# Side-chain swaps in a minibinder against a carboxymuconolactone decarboxylase family protein

The target is a carboxymuconolactone decarboxylase family protein from Actinomycetes.

Target sequence: MRNSTCTVQCGTSAPRLRVRSRAPCHMRISQLNACACCLSIHVRDALEADETQQHIVVLPAWRDTELFTDQERAALTLAESLVKLPDSRRQDLDYGETARFLSPEQLSVISWASIVMNAFNLVSIVSRHHTPPRHNPPSSHRDGDSSQ

Starting binder: MSLEEIVMKQTKKQIERFEKNMNLSEKEQKKYRKLFREEAEENKEQLKELFESGKGSEEVEEDIKVLELLIELVK

Predicted starting complex, target first:
Amino acid sequence: MRNSTCTVQCGTSAPRLRVRSRAPCHMRISQLNACACCLSIHVRDALEADETQQHIVVLPAWRDTELFTDQERAALTLAESLVKLPDSRRQDLDYGETARFLSPEQLSVISWASIVMNAFNLVSIVSRHHTPPRHNPPSSHRDGDSSQ
Amino acid sequence: MSLEEIVMKQTKKQIERFEKNMNLSEKEQKKYRKLFREEAEENKEQLKELFESGKGSEEVEEDIKVLELLIELVK
Repeated sequence: MRNSTCTVQCGTSAPRLRVRSRAPCHMRISQLNACACCLSIHVRDALEADETQQHIVVLPAWRDTELFTDQERAALTLAESLVKLPDSRRQDLDYGETARFLSPEQLSVISWASIVMNAFNLVSIVSRHHTPPRHNPPSSHRDGDSSQ
Repeated sequence: MSLEEIVMKQTKKQIERFEKNMNLSEKEQKKYRKLFREEAEENKEQLKELFESGKGSEEVEEDIKVLELLIELVK
């Protein structure tokens, strides 16, 4: 079993702050940054933590589904707002939504985890962009070509 | 400007936004920065152990450097 190179666990060691909503934030930030390496790791980790494939695949549309708890939705709002840094009025609104569902300690943990993950993503993307591996196309199996 | 400068400049804005979001006094800012530094140091130590075990890669080494920069940023 190959070890992942993006194995940083930000704030998961605190027993009282076991925040499952942090895993969606790591994955979501990696989606926003299009970091393939980080996405692969976060998807694997989510599946090992018993997240469903539906939960993982629907994550980009998290606002339009009830698959995520109020705390998870709050964490995702905060993470996206911190990463995107929209104008100040929008950030105030985003934070107001978040603060209703998370304690100050949870807000701190999620905020720092998001900031750290974003920094890792950006460095990872640029480091690999200079000599990207050959694009690996979808499976060469063509269902329409081999069907009856 | 270098990638590190861009990342650190953006990260600084994100930290300032967090502190503004929580309406933190200077004392509270110091408290939360200390908590972040402690967690980042713990994560850095875990990565160093992975690197020293021979399972390290350039990405692990890069992650360690990112953590060091972030720790310095919040002193």

Every structure and effect described here is a computational prediction, unconfirmed by experiment.

## 1. p.Asn21Gln

Swapped into the starting binder, p.Asn21Gln is predicted to impair binding severely. In the binder's first helix, Asn21 rests against target Tyr95. Glutamine, one methylene longer, keeps that contact, reaches target Gln91 and hydrogen-bonds to target Asp92. These added contacts do not explain the loss, and the parent sequence stays unchanged.

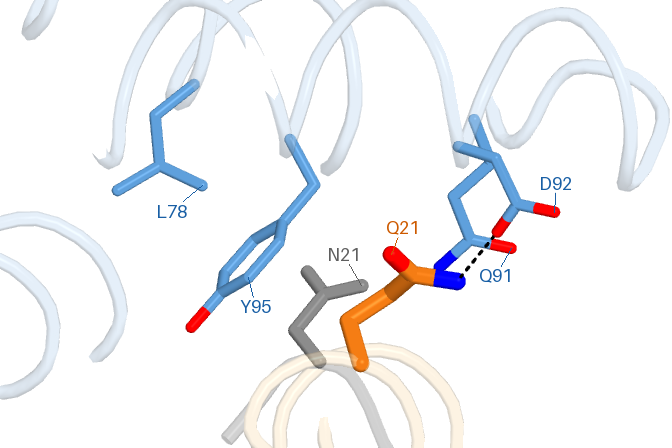
The p.Asn21Gln swap, with the old side chain gray, the new one orange, and target Leu78, Gln91, Asp92 and Tyr95 blue. Throughout, dashed lines are the polar contacts of just the one model drawn; some don't hold up in repeat predictions, and the text doesn't count them.

## 2. p.Met22Trp

By prediction, p.Met22Trp is a large loss for binding. Binder Met22 touches target Tyr95 and Pro104, whereas tryptophan leaves Pro104 for target Leu78 and Leu107. The binder shifts, and its Glu62 loses target Val123 and Ser127, suggesting that the indole is too bulky here.

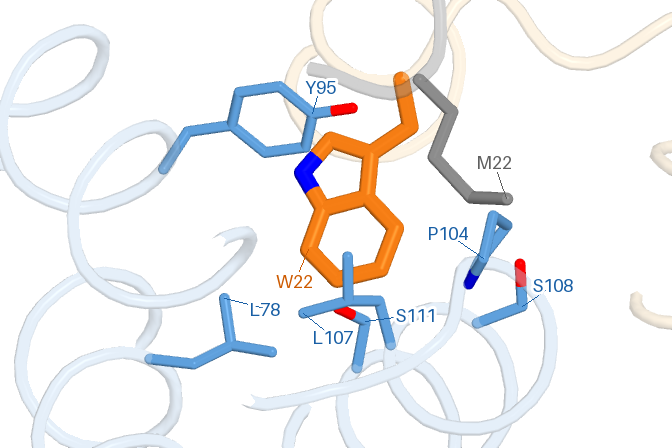
The p.Met22Trp swap beside target Leu78, Tyr95, Pro104 and Leu107.

## 3. p.Gln10Leu/p.Phe36Ile

Introduced into the parent sequence, p.Gln10Leu/p.Phe36Ile produces a steep loss in computed binding. Binder Leu10 only grazes target Leu122, against which glutamine lay. In the second helix, binder Ile36 keeps target Val116 but gives up the aromatic contact with target Trp112. The binder also shifts, and neither swap can be blamed alone.

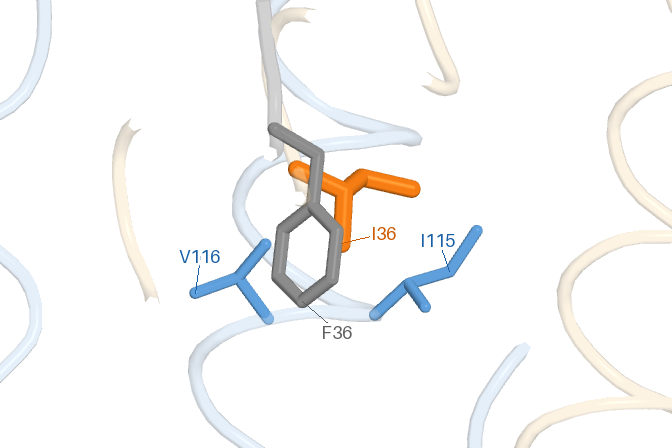
The p.Phe36Ile swap near target Ile115 and Val116, with the old binder overlaid on the new pose.

## 4. p.Gln14Trp/p.Glu62Tyr

The mutant modeled here is p.Gln14Trp/p.Glu62Tyr, and it appears to impair binding greatly. Binder Gln14 hydrogen-bonds to the backbone of target Leu82, while binder Glu62, in the third helix, hydrogen-bonds to target Ser127. With bulky aromatics at both sites, the binder cannot be placed reliably, so its new contacts are unknown.

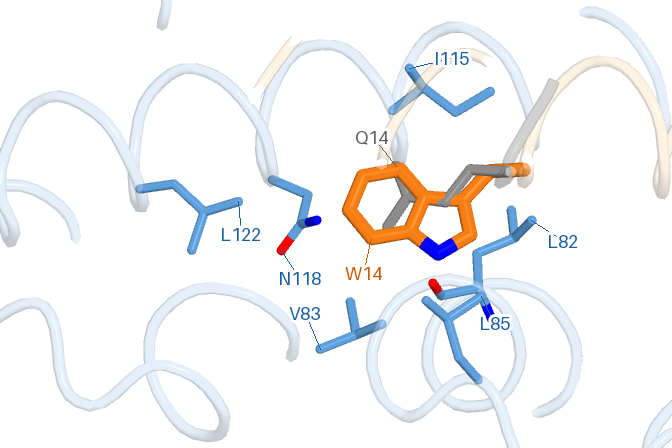
The p.Gln14Trp swap with target Leu82, Leu85, Ile115 and Asn118.

## 5. p.Val60Thr

Swapped into the parent sequence, p.Val60Thr boosts predicted binding. Position 60, in the binder's third helix, makes no lasting target contact before or after a hydroxyl replaces a methyl group, so the contacts leave the gain unexplained. This mutant becomes the parent sequence.

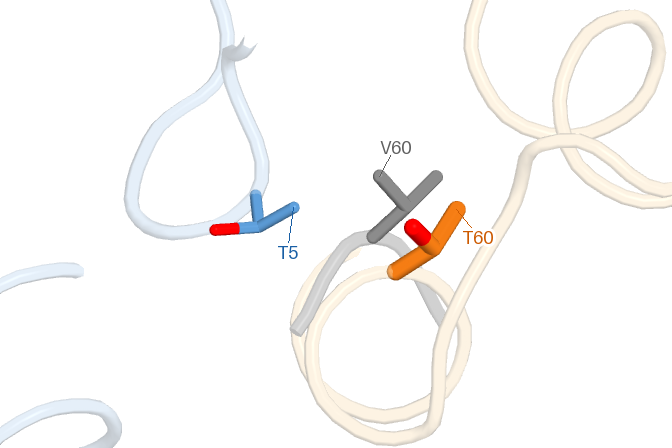
The p.Val60Thr swap shown with target Thr5.

## 6. p.Leu47Ile

As modeled, p.Leu47Ile is a major loss for binding. Leu47, in the binder's second helix, has no consistent target partner, while isoleucine touches target Val8. That contact does not account for the loss; perhaps the beta-branched side chain suits the helix less well.

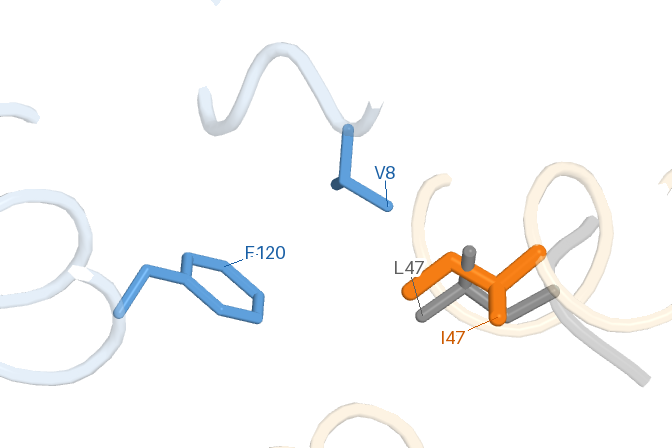
The p.Leu47Ile swap with target Val8 and Phe120.

## 7. p.Asn21His

Introduced into the parent sequence, p.Asn21His produces a large predicted loss in binding. Binder Asn21 lies against target Tyr95 and shares a backbone hydrogen bond with it. Histidine still touches that tyrosine but bonds to target Gln91 instead and contacts target Asp92. Binder Arg17 loses its salt bridge to Asp92, which may outweigh the new contacts.

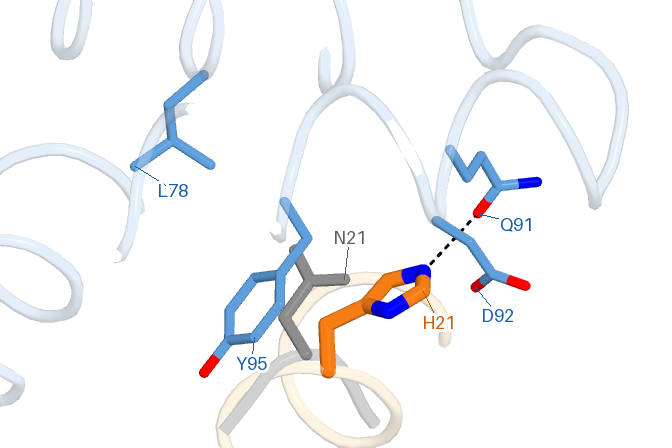
The p.Asn21His swap beside target Gln91, Asp92 and Tyr95.

## 8. p.Asn21Gln

The swap modeled here is p.Asn21Gln, now alongside binder Thr60, and it appears to impair binding sharply. The hydrogen bond to target Tyr95 gives way to one with the backbone of target Gln91, and binder Arg17 loses its salt bridge. Both glutamine and histidine are larger than asparagine, so the site probably favors a compact residue.

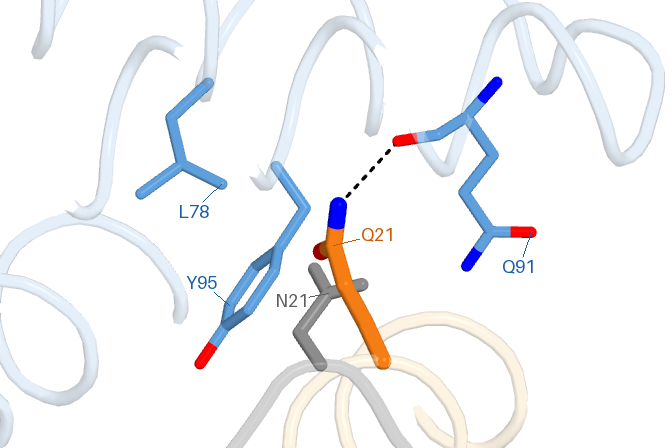
The p.Asn21Gln swap beside target Leu78, Gln91 and Tyr95.

## 9. p.Phe36Val

Swapped into the parent sequence, p.Phe36Val hardly alters predicted binding. Valine, like phenylalanine, touches target Trp112, suggesting that binder position 36 can manage without an aromatic ring. The swap is not retained.

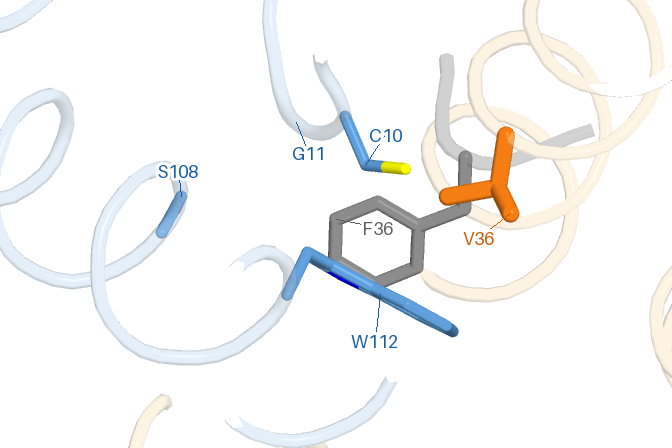
The p.Phe36Val swap near target Gly11, Ser108 and Trp112.

## 10. p.Gln14Leu/p.Phe18Leu

In the prediction, p.Gln14Leu/p.Phe18Leu is a heavy loss for binding. A leucine side chain cannot reproduce the hydrogen bond from binder Gln14 to target Leu82, nor the broad face that binder Phe18 presents to target Ser108 and Ser111. No dependable arrangement of the complex emerges, and the two effects cannot be separated.

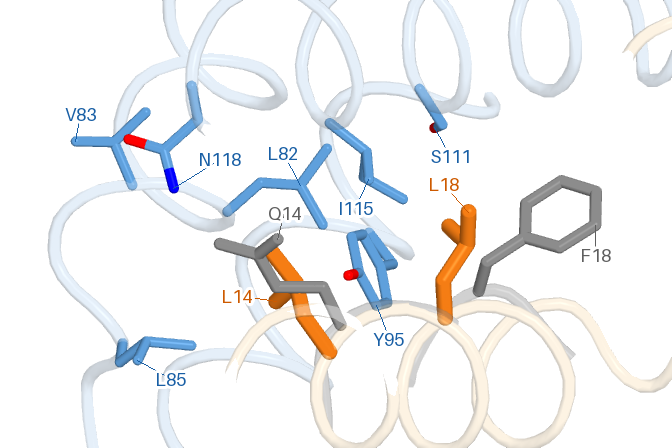
The p.Gln14Leu/p.Phe18Leu swaps with target Leu82, Leu85, Ser111 and Ile115.

## 11. p.Arg17Thr

Introduced into the parent sequence, p.Arg17Thr produces a loss in modeled binding. Binder Arg17 stretches along target Leu82 and Gln91 to pair with target Asp92. Short, neutral threonine touches only target Leu85, and binder Gln10 and Lys20 lose their hydrogen bonds to the target. Reach and charge probably both matter.

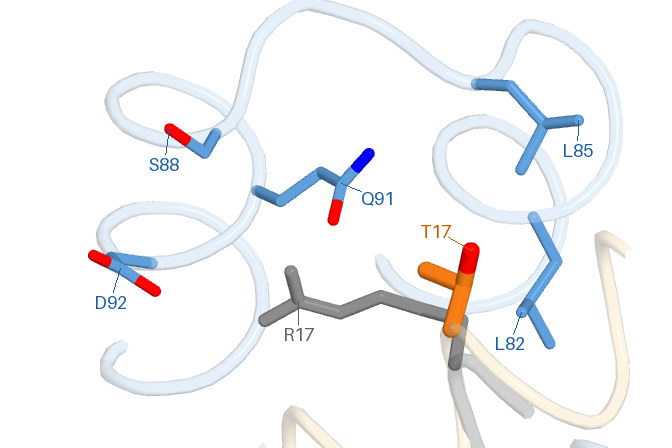
The p.Arg17Thr swap with target Leu82, Leu85, Gln91 and Asp92.

## 12. p.Gln10Lys/p.Arg17Lys

Modeled in this case is p.Gln10Lys/p.Arg17Lys, which appears to weaken binding greatly. Binder position 10 trades its hydrogen bond to target Asn118 for one to the backbone of target Val83. Binder Lys17 bonds to target Gln91 but forms no bridge to target Asp92. Positive charge alone may not replace arginine, although either swap could cause the loss.

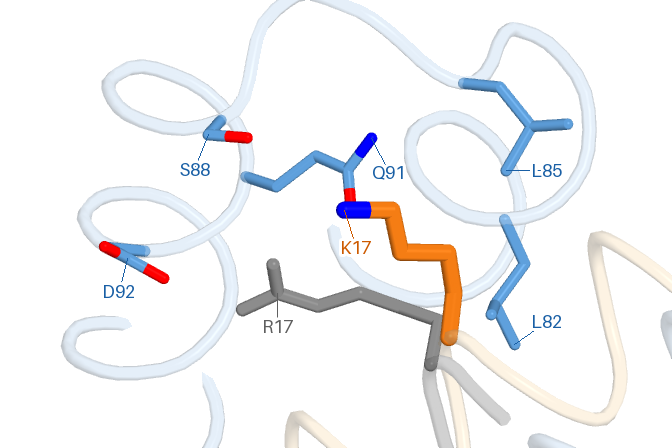
The p.Arg17Lys swap with target Leu82, Gln91 and Asp92.

## 13. p.Met22Trp

Swapped into the parent sequence that now carries Thr60, p.Met22Trp severely impairs predicted binding. Binder Met22 sits against target Pro104, while the mutant has no reliably defined position on the target. As in mutant 2, a rigid indole seems a poor substitute for flexible methionine.

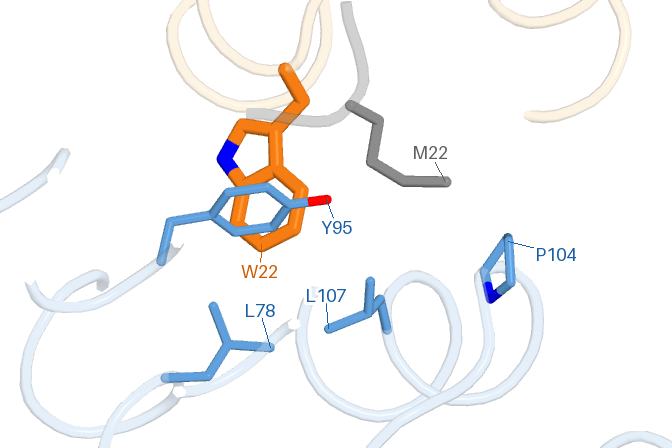
The p.Met22Trp mutant overlaid on the earlier pose, with target Leu78, Tyr95, Pro104 and Leu107.

## 14. p.Gln14Met/p.Glu39Leu

As computed, p.Gln14Met/p.Glu39Leu is a large loss for binding. Binder Met14 nestles among target Leu82, Val83, Leu85, Ile115 and Asn118 but lacks glutamine's bond to the target backbone. Binder position 39 moves its contact from target Gly11 to Ser13. Wider packing may not repay the lost hydrogen bond, though this mutant does not isolate that effect.

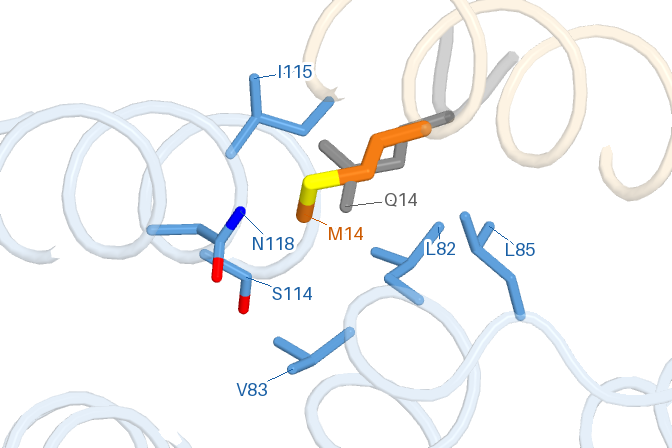
The p.Gln14Met swap among target Leu82, Val83, Leu85, Ile115 and Asn118.

## 15. p.Ala40Lys

Introduced into the parent sequence, p.Ala40Lys produces essentially no net change in predicted binding. Ala40, in the binder's second helix, just brushes target Trp112, while lysine hydrogen-bonds to the backbone of target Thr12. A bond between a flexible side chain and a loop may be worth little, and alanine stays.

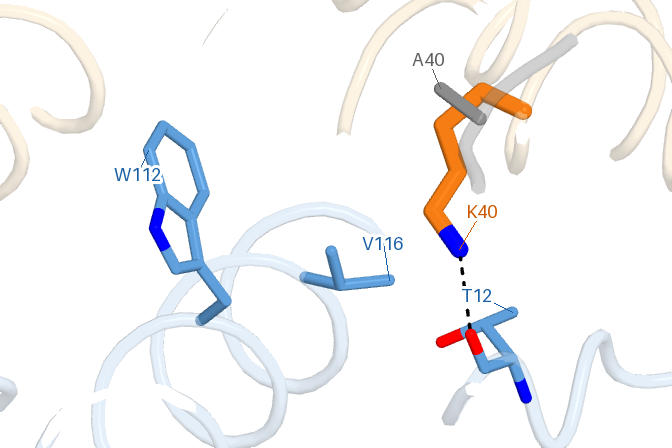
The p.Ala40Lys swap with target Thr12, Trp112 and Val116.

## 16. p.Glu4Met/p.Leu35Pro

The mutant modeled here is p.Glu4Met/p.Leu35Pro, and it appears to enhance binding. Binder Glu4, early in the first helix, has no regular target partner, whereas methionine meets the nonpolar target Val123. In the second helix, binder Leu35 skims target Arg16, and proline makes no persistent contact. Binder Ile15 and Arg33 also gain target Ile115 and Trp112, respectively.

Added hydrophobic contact is a plausible cause, but proline could also reshape its helix, so neither swap earns the credit alone. Both pass into the parent sequence.

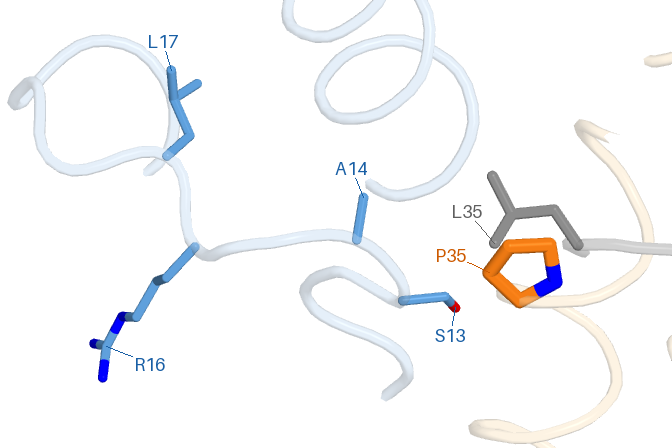
The p.Leu35Pro swap near target Ser13, Ala14, Arg16 and Leu17.

## 17. p.Ala40Met

Swapped into the new parent sequence, p.Ala40Met leaves predicted binding about the same. Neither alanine nor methionine at binder position 40 steadily engages the target, so the extra nonpolar surface probably goes unused. The swap is not kept.

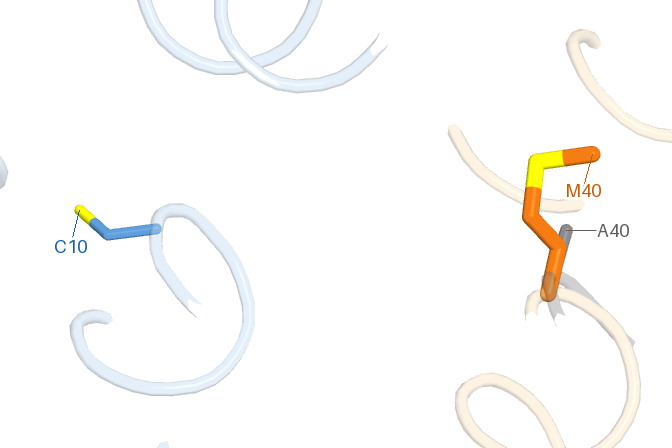
The p.Ala40Met swap shown with target Cys10.

## What this target wants from a binder

The best design carries p.Glu4Met/p.Leu35Pro/p.Val60Thr. Its interface is confidently modeled, and it is predicted to bind better than the starting binder.

Final sequence: MSLMEIVMKQTKKQIERFEKNMNLSEKEQKKYRKPFREEAEENKEQLKELFESGKGSEETEEDIKVLELLIELVK

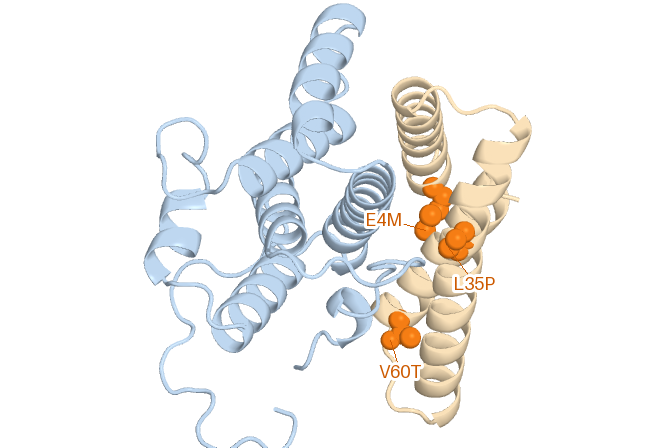
The whole final complex, with the target pale blue, the binder pale orange and the changed side chains as orange spheres.

The predictions favor precisely fitted polar residues along the binder's first helix. Arg17 supplies the length and charge to reach target Asp92, and compact Asn21 fits beside target Tyr95. The amides of binder Gln10 and Gln14 bond to target Asn118 and the target Leu82 backbone, respectively, although the evidence for keeping them comes only from double swaps.

Around these, the models favor hydrophobic coverage. Binder Leu3 and Met4 meet target Val123, and flexible binder Met22 meets target Pro104. Binder Ile15, Phe18, Phe36 and Val74 surround target Trp112, with valine tolerated at position 36. From the third helix, binder Val66, Leu67 and Leu70 cover target Phe120 and Val116, contacts that no swap tests directly.

The predictions argue against enlarging binder positions 21 and 22, shortening Arg17, placing isoleucine at position 47 and, less certainly, trading Gln14 for a hydrophobic residue. Larger side chains at binder position 40 bring no expected benefit. Overall, they favor adding contacts only where the first helix keeps its salt bridge and its hydrogen bonds at positions 10, 14 and 21.